Engineer: A lone tryptophan stands out in this site on the abnormal cell migration protein 18-like fibronectin type I domain-containing protein of Plectus sambesii.

The target sequence is: MHVYALVLLILTLPFAQTCKADGKTYKDGEEWEPNAQFVMNCTIDGKTGWHTNIVACLTETKKRVKVNETITEGESEYTCASGPTGGAYLKIKTKVAVDTTQG

The starting 92-residue minibinder is: DKEEIDKIIKKIIKKVLKIAKEDKEDVDLYLGFMPVDKENGNLFIIIIEIDGKKDNLAIVYYKNKLYIYKGNDDGSDEDFFYYIKSLFKKKQ

Co-folded model of the target and the binder:
Amino acid sequence: MHVYALVLLILTLPFAQTCKADGKTYKDGEEWEPNAQFVMNCTIDGKTGWHTNIVACLTETKKRVKVNETITEGESEYTCASGPTGGAYLKIKTKVAVDTTQG
Amino acid sequence: DKEEIDKIIKKIIKKVLKIAKEDKEDVDLYLGFMPVDKENGNLFIIIIEIDGKKDNLAIVYYKNKLYIYKGNDDGSDEDFFYYIKSLFKKKQ
């Protein structure tokens, strides 16, 4: 009785996956900064396995800009956009031509 | 090497933003991140556009190699990320 339950439990353990990125291992739902400009998360899907995705960009002061959002910080406008294969783009635009150019 | 790449990227971002603020120029800085190799490969793309597409510079870090491209010849490209990605396909 317990032997079969133990065997079945062991056989299910390989499906409890983690994400692998940059030589490190991450749990489902865990977030990290692969560099100073992006936030990545780990998502485990029982059908497709593990996935890593950029979920936010970071400003120079580490303020989060969600994917598909634009914020202004100081004289810079930050736009975060999704990219292929779970990547992202961060556009940083200077606001020199804003109505408040007096400094 | 990841630490070195991150330091270089931070320096580039700081310098570009500092110059844009001091010279009051319209500068668009694009930073792209794409995991290409599951465990060890990251694609970093830095595109610097000054006054629109007047002076375009693309810097690509991939597998500890640096590629620098001047983009003024291909100002008609619709997707800079797709263009940069296509450069790596020729290395097969």

Analyst: Every structure and binding outcome here is computed, not measured. The binder's first strand pairs with the target strand running from Ala88 to Thr94, with the binder's first helix alongside.

Engineer: Hypothetically, would M34I make this binder worse or better?

Analyst: Better, by prediction, so it becomes the working design. On the first strand, isoleucine keeps methionine's contact with target Pro84 and adds Tyr89. Its branched, hydrophobic shape plausibly suits both the strand and those rings.

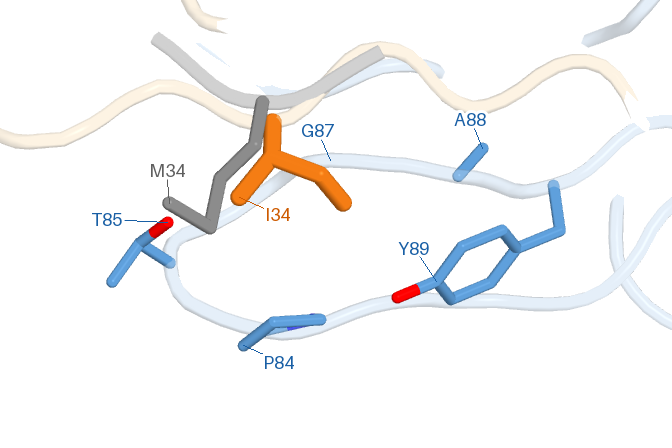
M34I, with the old side chain gray, the new one orange, and target residues including Pro84 and Tyr89 blue. These views use one predicted model apiece and draw its polar contacts as dashes; the text goes by what most predictions agree on, which may be fewer bonds.

Engineer: Is binding better after L31V, or not?

Analyst: It's predicted to be worse. Valine keeps the strand's backbone bond to target Leu90 but loses leucine's packing against Gln37, Phe38 and Leu90, probably because it is too short.

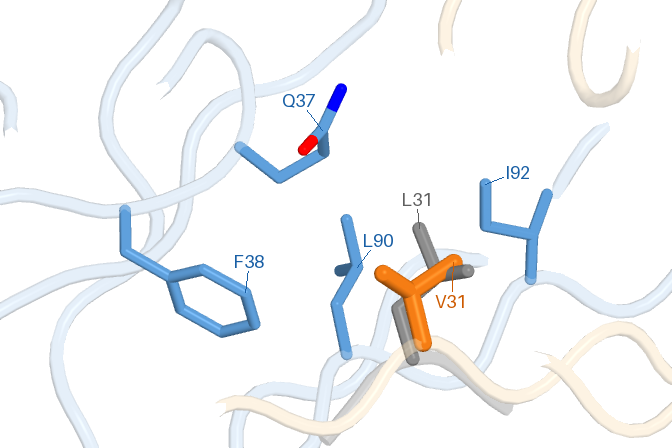
L31V beside target Gln37, Phe38, Leu90 and Ile92.

Engineer: In the model, does I34T tighten or loosen the complex?

Analyst: It loosens it greatly. Threonine only grazes target Pro84 and loses Tyr89. It branches like isoleucine, so hydrophobic bulk seems to matter beyond branching alone.

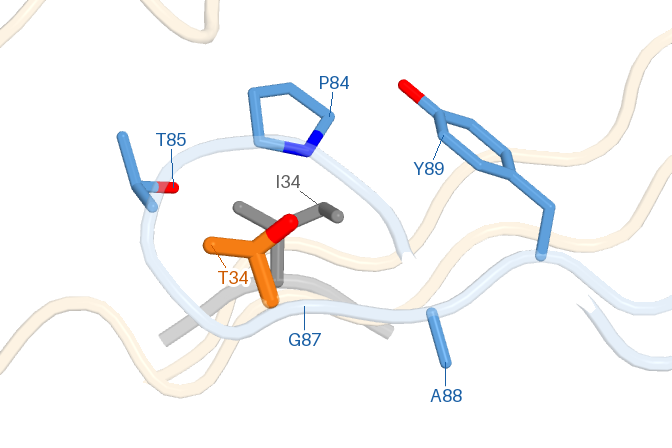
I34T near target Pro84, Thr85 and Tyr89.

Engineer: Predict the consequence of I13T, V27L and F33Q for target engagement.

Analyst: Probably little change, and the variant isn't kept. Binder Thr13, in the helix, loses target Gln37, while Leu27 still pairs with target Thr94. Binder Gln33 gives up target Pro34 and Met40, retains Phe38 and Ile54, and hydrogen-bonds to Asn35, which may compensate.

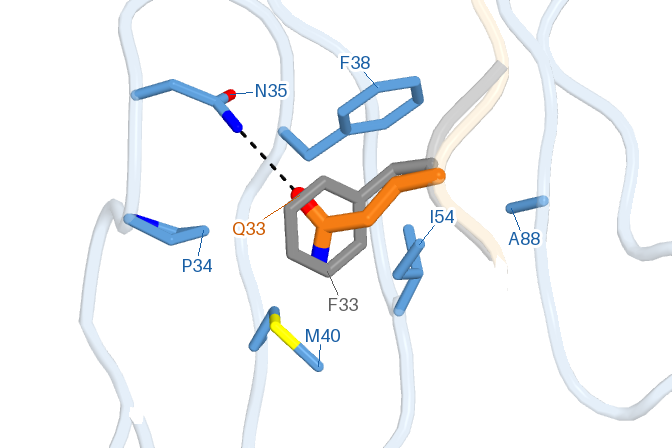
F33Q among target Asn35, Phe38, Met40 and Ile54.

Engineer: Would K38I make binding worse or better?

Analyst: Far worse, in the prediction. From a binder loop, Lys38 lies against target Trp50, that tryptophan, and hydrogen-bonds to its backbone. Isoleucine lacks the reach and the amine, and loses both interactions.

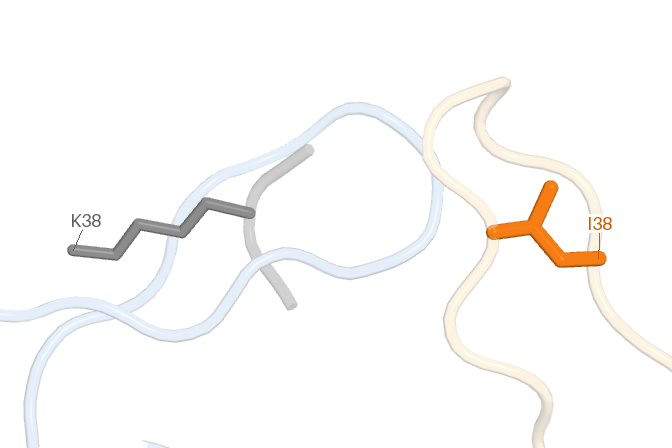
K38I, with the old binder laid onto the new pose.

Engineer: Is binding better after D28Y?

Analyst: No, it's predicted to be much worse. This strand position shifts from target Lys91 to Lys93, and binder Val27 loses a hydrogen bond to target Thr94. Removing a negative charge near those lysines may be the cost.

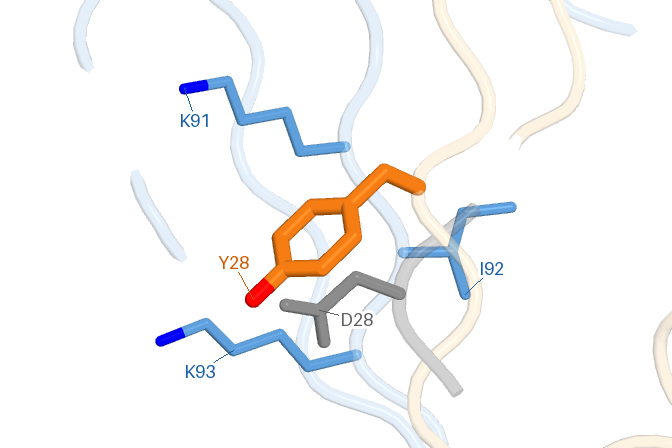
D28Y beside target Lys91, Ile92 and Lys93.

Engineer: Do K2G, D26P and I45K tighten or loosen the modelled complex?

Analyst: They loosen it. Binder Lys2's salt bridge to target Asp22 disappears. Loop position 26 still only skims the target, and position 45, on the second strand, has no lasting contact either way. The lost bridge or altered folding could contribute, but no change is isolated.

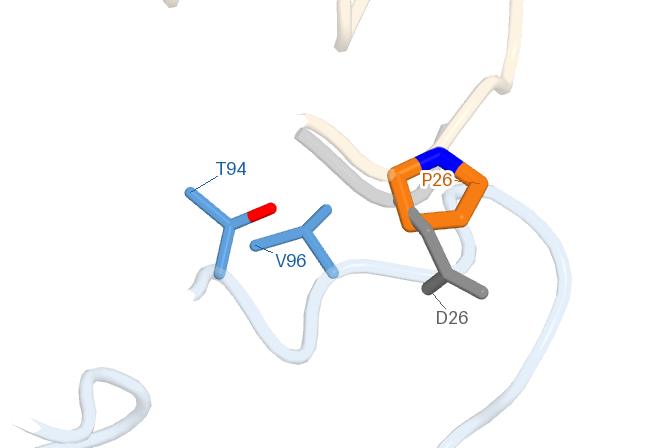
D26P near target Thr94 and Val96.

Engineer: What do you predict for engagement with K24P, D26Y and L29Q?

Analyst: Probably far weaker engagement, with no reliable pose to inspect. Beforehand, binder loop residues Lys24 and Asp26 only brush the target, while Leu29 rests against target Ile92. A polar glutamine there is one suspect.

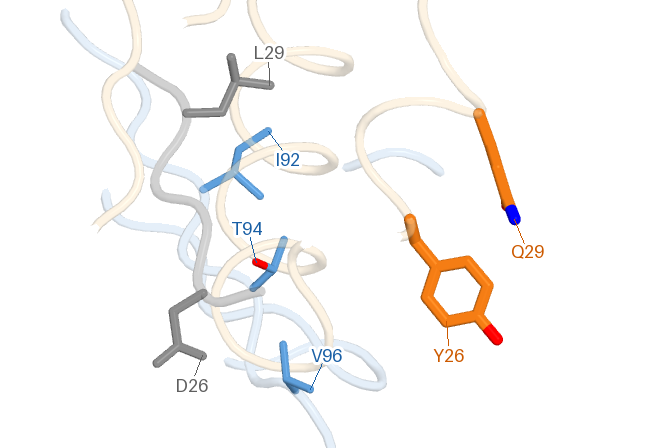
L29Q and D26Y laid onto the earlier design's pose, near target Ile92, Thr94 and Val96.

Engineer: Hypothetically, would K38Y help or hurt binding?

Analyst: It's expected to hurt. Tyrosine settles against target Lys20, abandoning the packing and backbone bond at Trp50. An aromatic ring apparently can't replace lysine's flexible, amine-tipped chain.

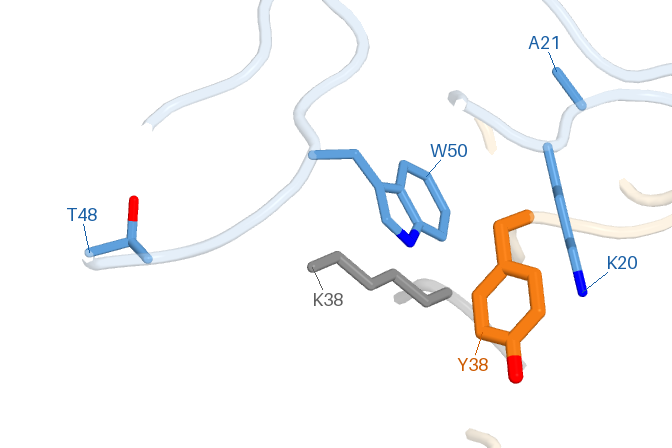
K38Y with target Lys20, Thr48 and Trp50.

Engineer: Is binding better after K2R, L29I and F33L, or not?

Analyst: It's computed to be worse. Binder Arg2 loses the bridge to target Asp22, and Ile29 loses side-chain contact with target Ile92. Binder Leu33 retains phenylalanine's partners, but neighbouring Ile34 leaves target Pro84 and Tyr89. Any of these losses could matter.

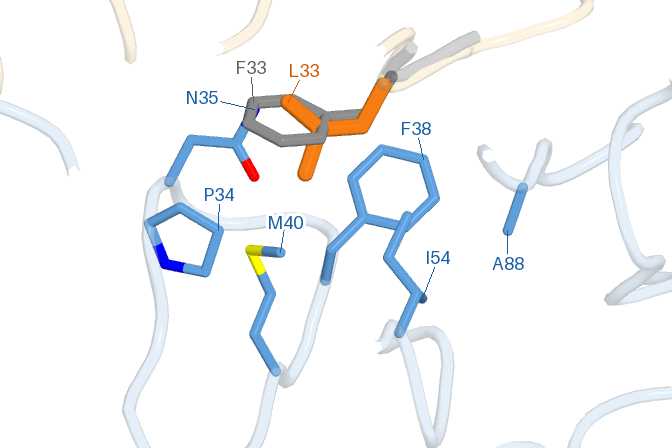
F33L among target Pro34, Phe38, Met40 and Ile54.

Engineer: In the model, does L29Y tighten or loosen the complex?

Analyst: It loosens it. Tyrosine keeps the packing and backbone bond with target Ile92, but binder Leu31 stops packing against target Leu90, and binder Val27 loses a bond to target Thr94. The larger ring may disturb the strand's fit.

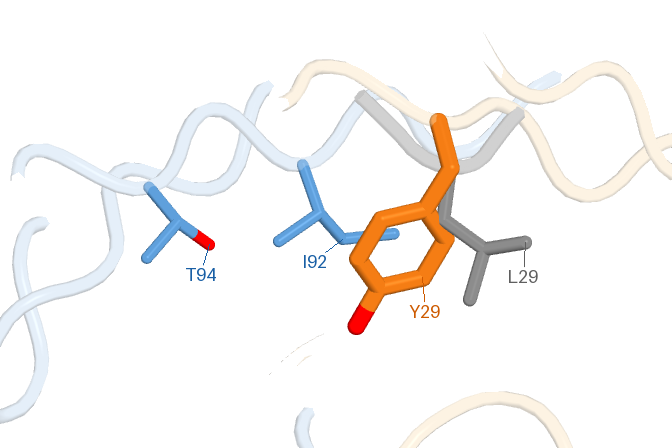
L29Y beside target Ile92 and Thr94.

Engineer: Predict how L17K, A20Q and P35T affect engagement.

Analyst: Probably much stronger engagement, and this variant becomes the working design. Binder helix residues Leu17 and Ala20 hardly reach the target. Now Lys17 forms a salt bridge with target Glu60, hydrogen-bonds to Tyr78 and lies against Ile92, while binder Gln20 bonds to the backbone of target Ile92 and Thr94. Binder Thr35 loses proline's packing but keeps its backbone bond to target Thr85. Long polar side chains finding partners likely explain the gain, though no single change can be credited.

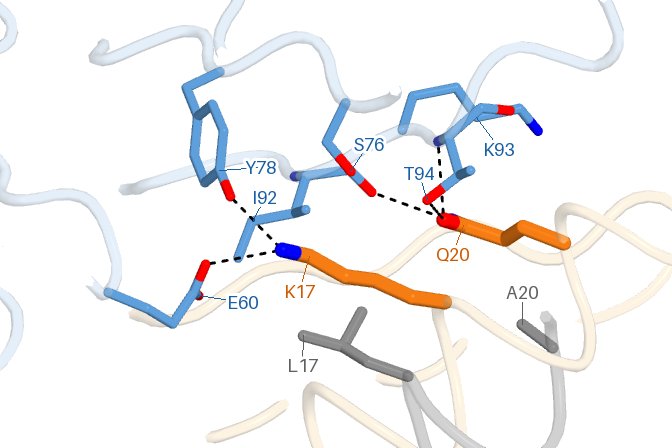
L17K and A20Q with target Glu60, Tyr78, Ile92 and Thr94.

Engineer: Would L29I alone make that design worse or better?

Analyst: Far worse, by prediction. Backbone pairing with target Ile92 survives, but packing against it is lost, both here and from binder Lys17. Binder Gln20 also loses its bond to that residue. Leucine's shape seems to support the whole cluster.

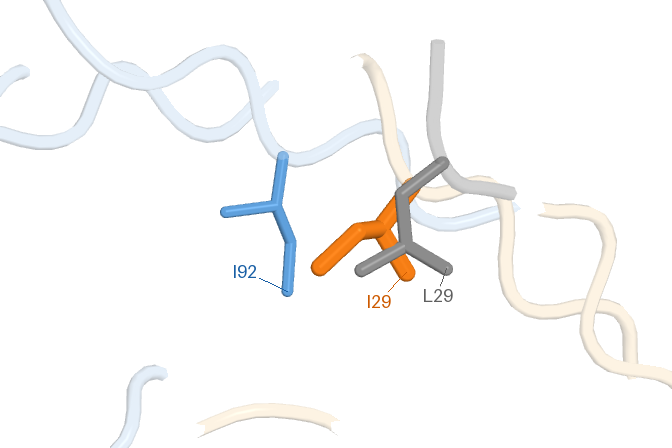
L29I beside target Ile92.

Engineer: Is binding better after K38A?

Analyst: No, it's predicted to be much worse. Alanine loses lysine's bonds to the backbone of target Thr48 and Trp50, along with the tryptophan packing. That suggests the other replacements suffer from missing lysine's contacts, rather than just from bulk.

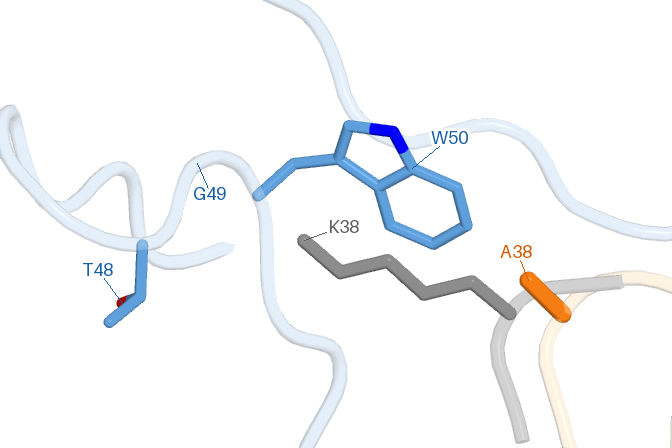
K38A near target Thr48, Gly49 and Trp50.

Engineer: Do L29F, L31Y and F33R tighten or loosen the modelled complex?

Analyst: They loosen it severely, leaving no trustworthy pose. The original side chains form a hydrophobic row against target Ile92, Leu90 and Phe38. Larger rings and a charge may disrupt it together.

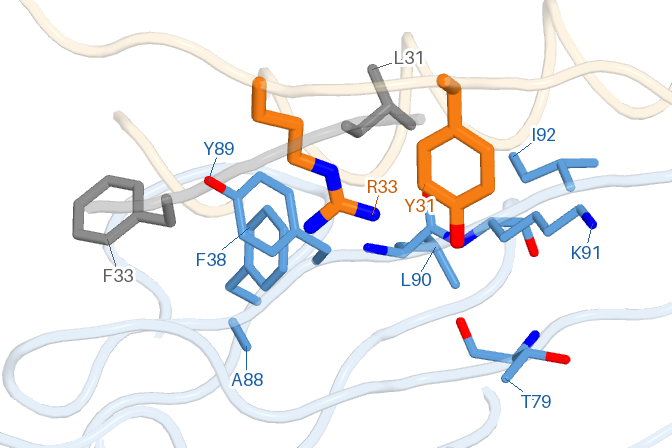
F33R and L31Y laid onto the earlier design's pose, near target Phe38, Ala88 and Leu90.

Engineer: Predict the consequence of D51N for engagement.

Analyst: Probably no real change, so the working design stays. Neither side chain at this binder loop position holds a target contact, which may explain why the charge matters little.

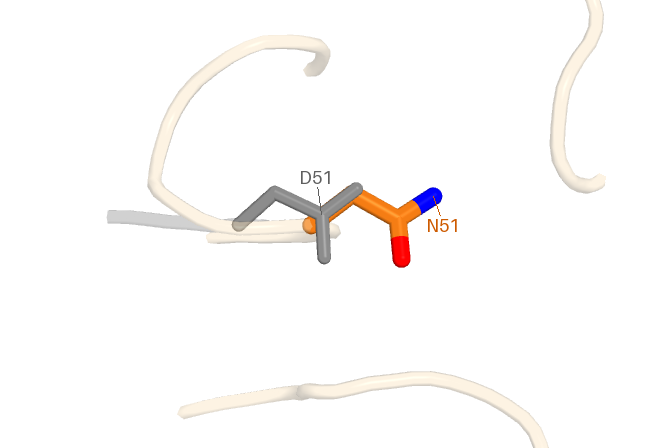
D51N, with no target residue close enough to draw.

Engineer: Hypothetically, would I9V make binding worse or better?

Analyst: Neither, as predicted, and it isn't carried forward. Both side chains only graze target Gln37 from the helix, so trimming a carbon likely costs little.

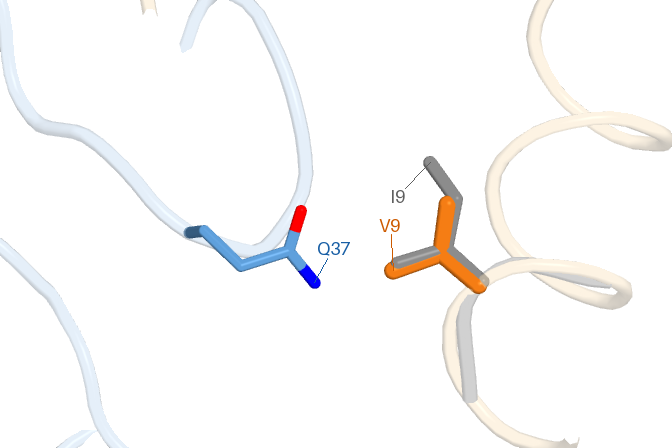
I9V near target Gln37.

Engineer: Is binding better after K38I, N42E and F44W, or not?

Analyst: It's predicted to be far worse. Binder Ile38 loses target Thr48 and Trp50. On the second strand, Glu42 bonds to target Asp22's backbone but brings like charges together, and binder Trp44 trades target Phe38 for Pro34. The earlier K38I variant suggests that losing lysine could suffice.

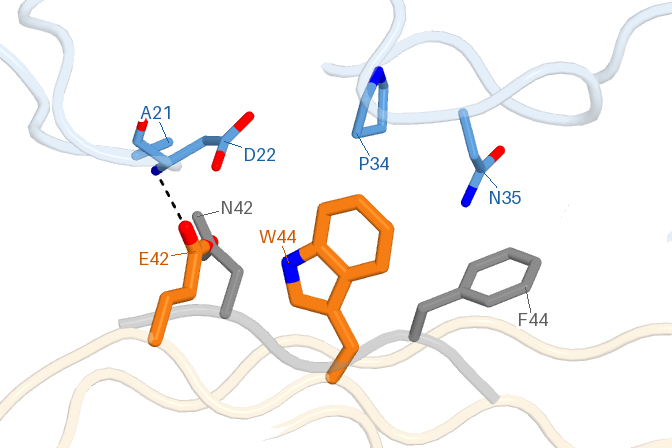
F44W and N42E near target Asp22, Pro34 and Asn35, with the old binder laid onto the new pose.

Engineer: Which design comes out best overall?

Analyst: The one carrying M34I, L17K, A20Q and P35T. It has a confidently modelled interface and is predicted to bind far better than the start.

Its sequence is: DKEEIDKIIKKIIKKVKKIQKEDKEDVDLYLGFITVDKENGNLFIIIIEIDGKKDNLAIVYYKNKLYIYKGNDDGSDEDFFYYIKSLFKKKQ

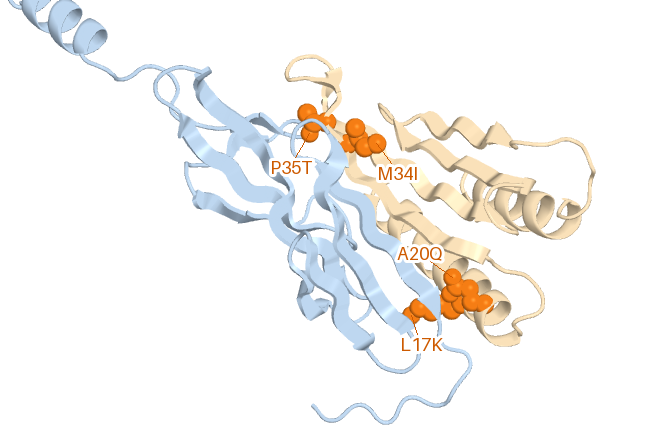
The final complex, with the target pale blue, the binder pale orange and the changed side chains as orange spheres.

Engineer: What does this target want from a binder?

Analyst: The predictions favor a paired strand with closely fitting hydrophobic side chains: binder Leu29 against target Ile92, Leu31 against target Leu90, and Ile34 against target Tyr89. Binder Phe33 covers the patch around target Phe38, though glutamine is tolerated in one combination. Around that strand, they favor binder Lys38 reaching target Trp50, Asp28 near the target's lysines, and long polar helix residues, Lys17 and Gln20, as a set with Thr35.

They disfavor replacing binder Lys38 or reshaping Leu29, shortening Leu31, making position 34 polar, and exchanging Asp28's charge for a ring.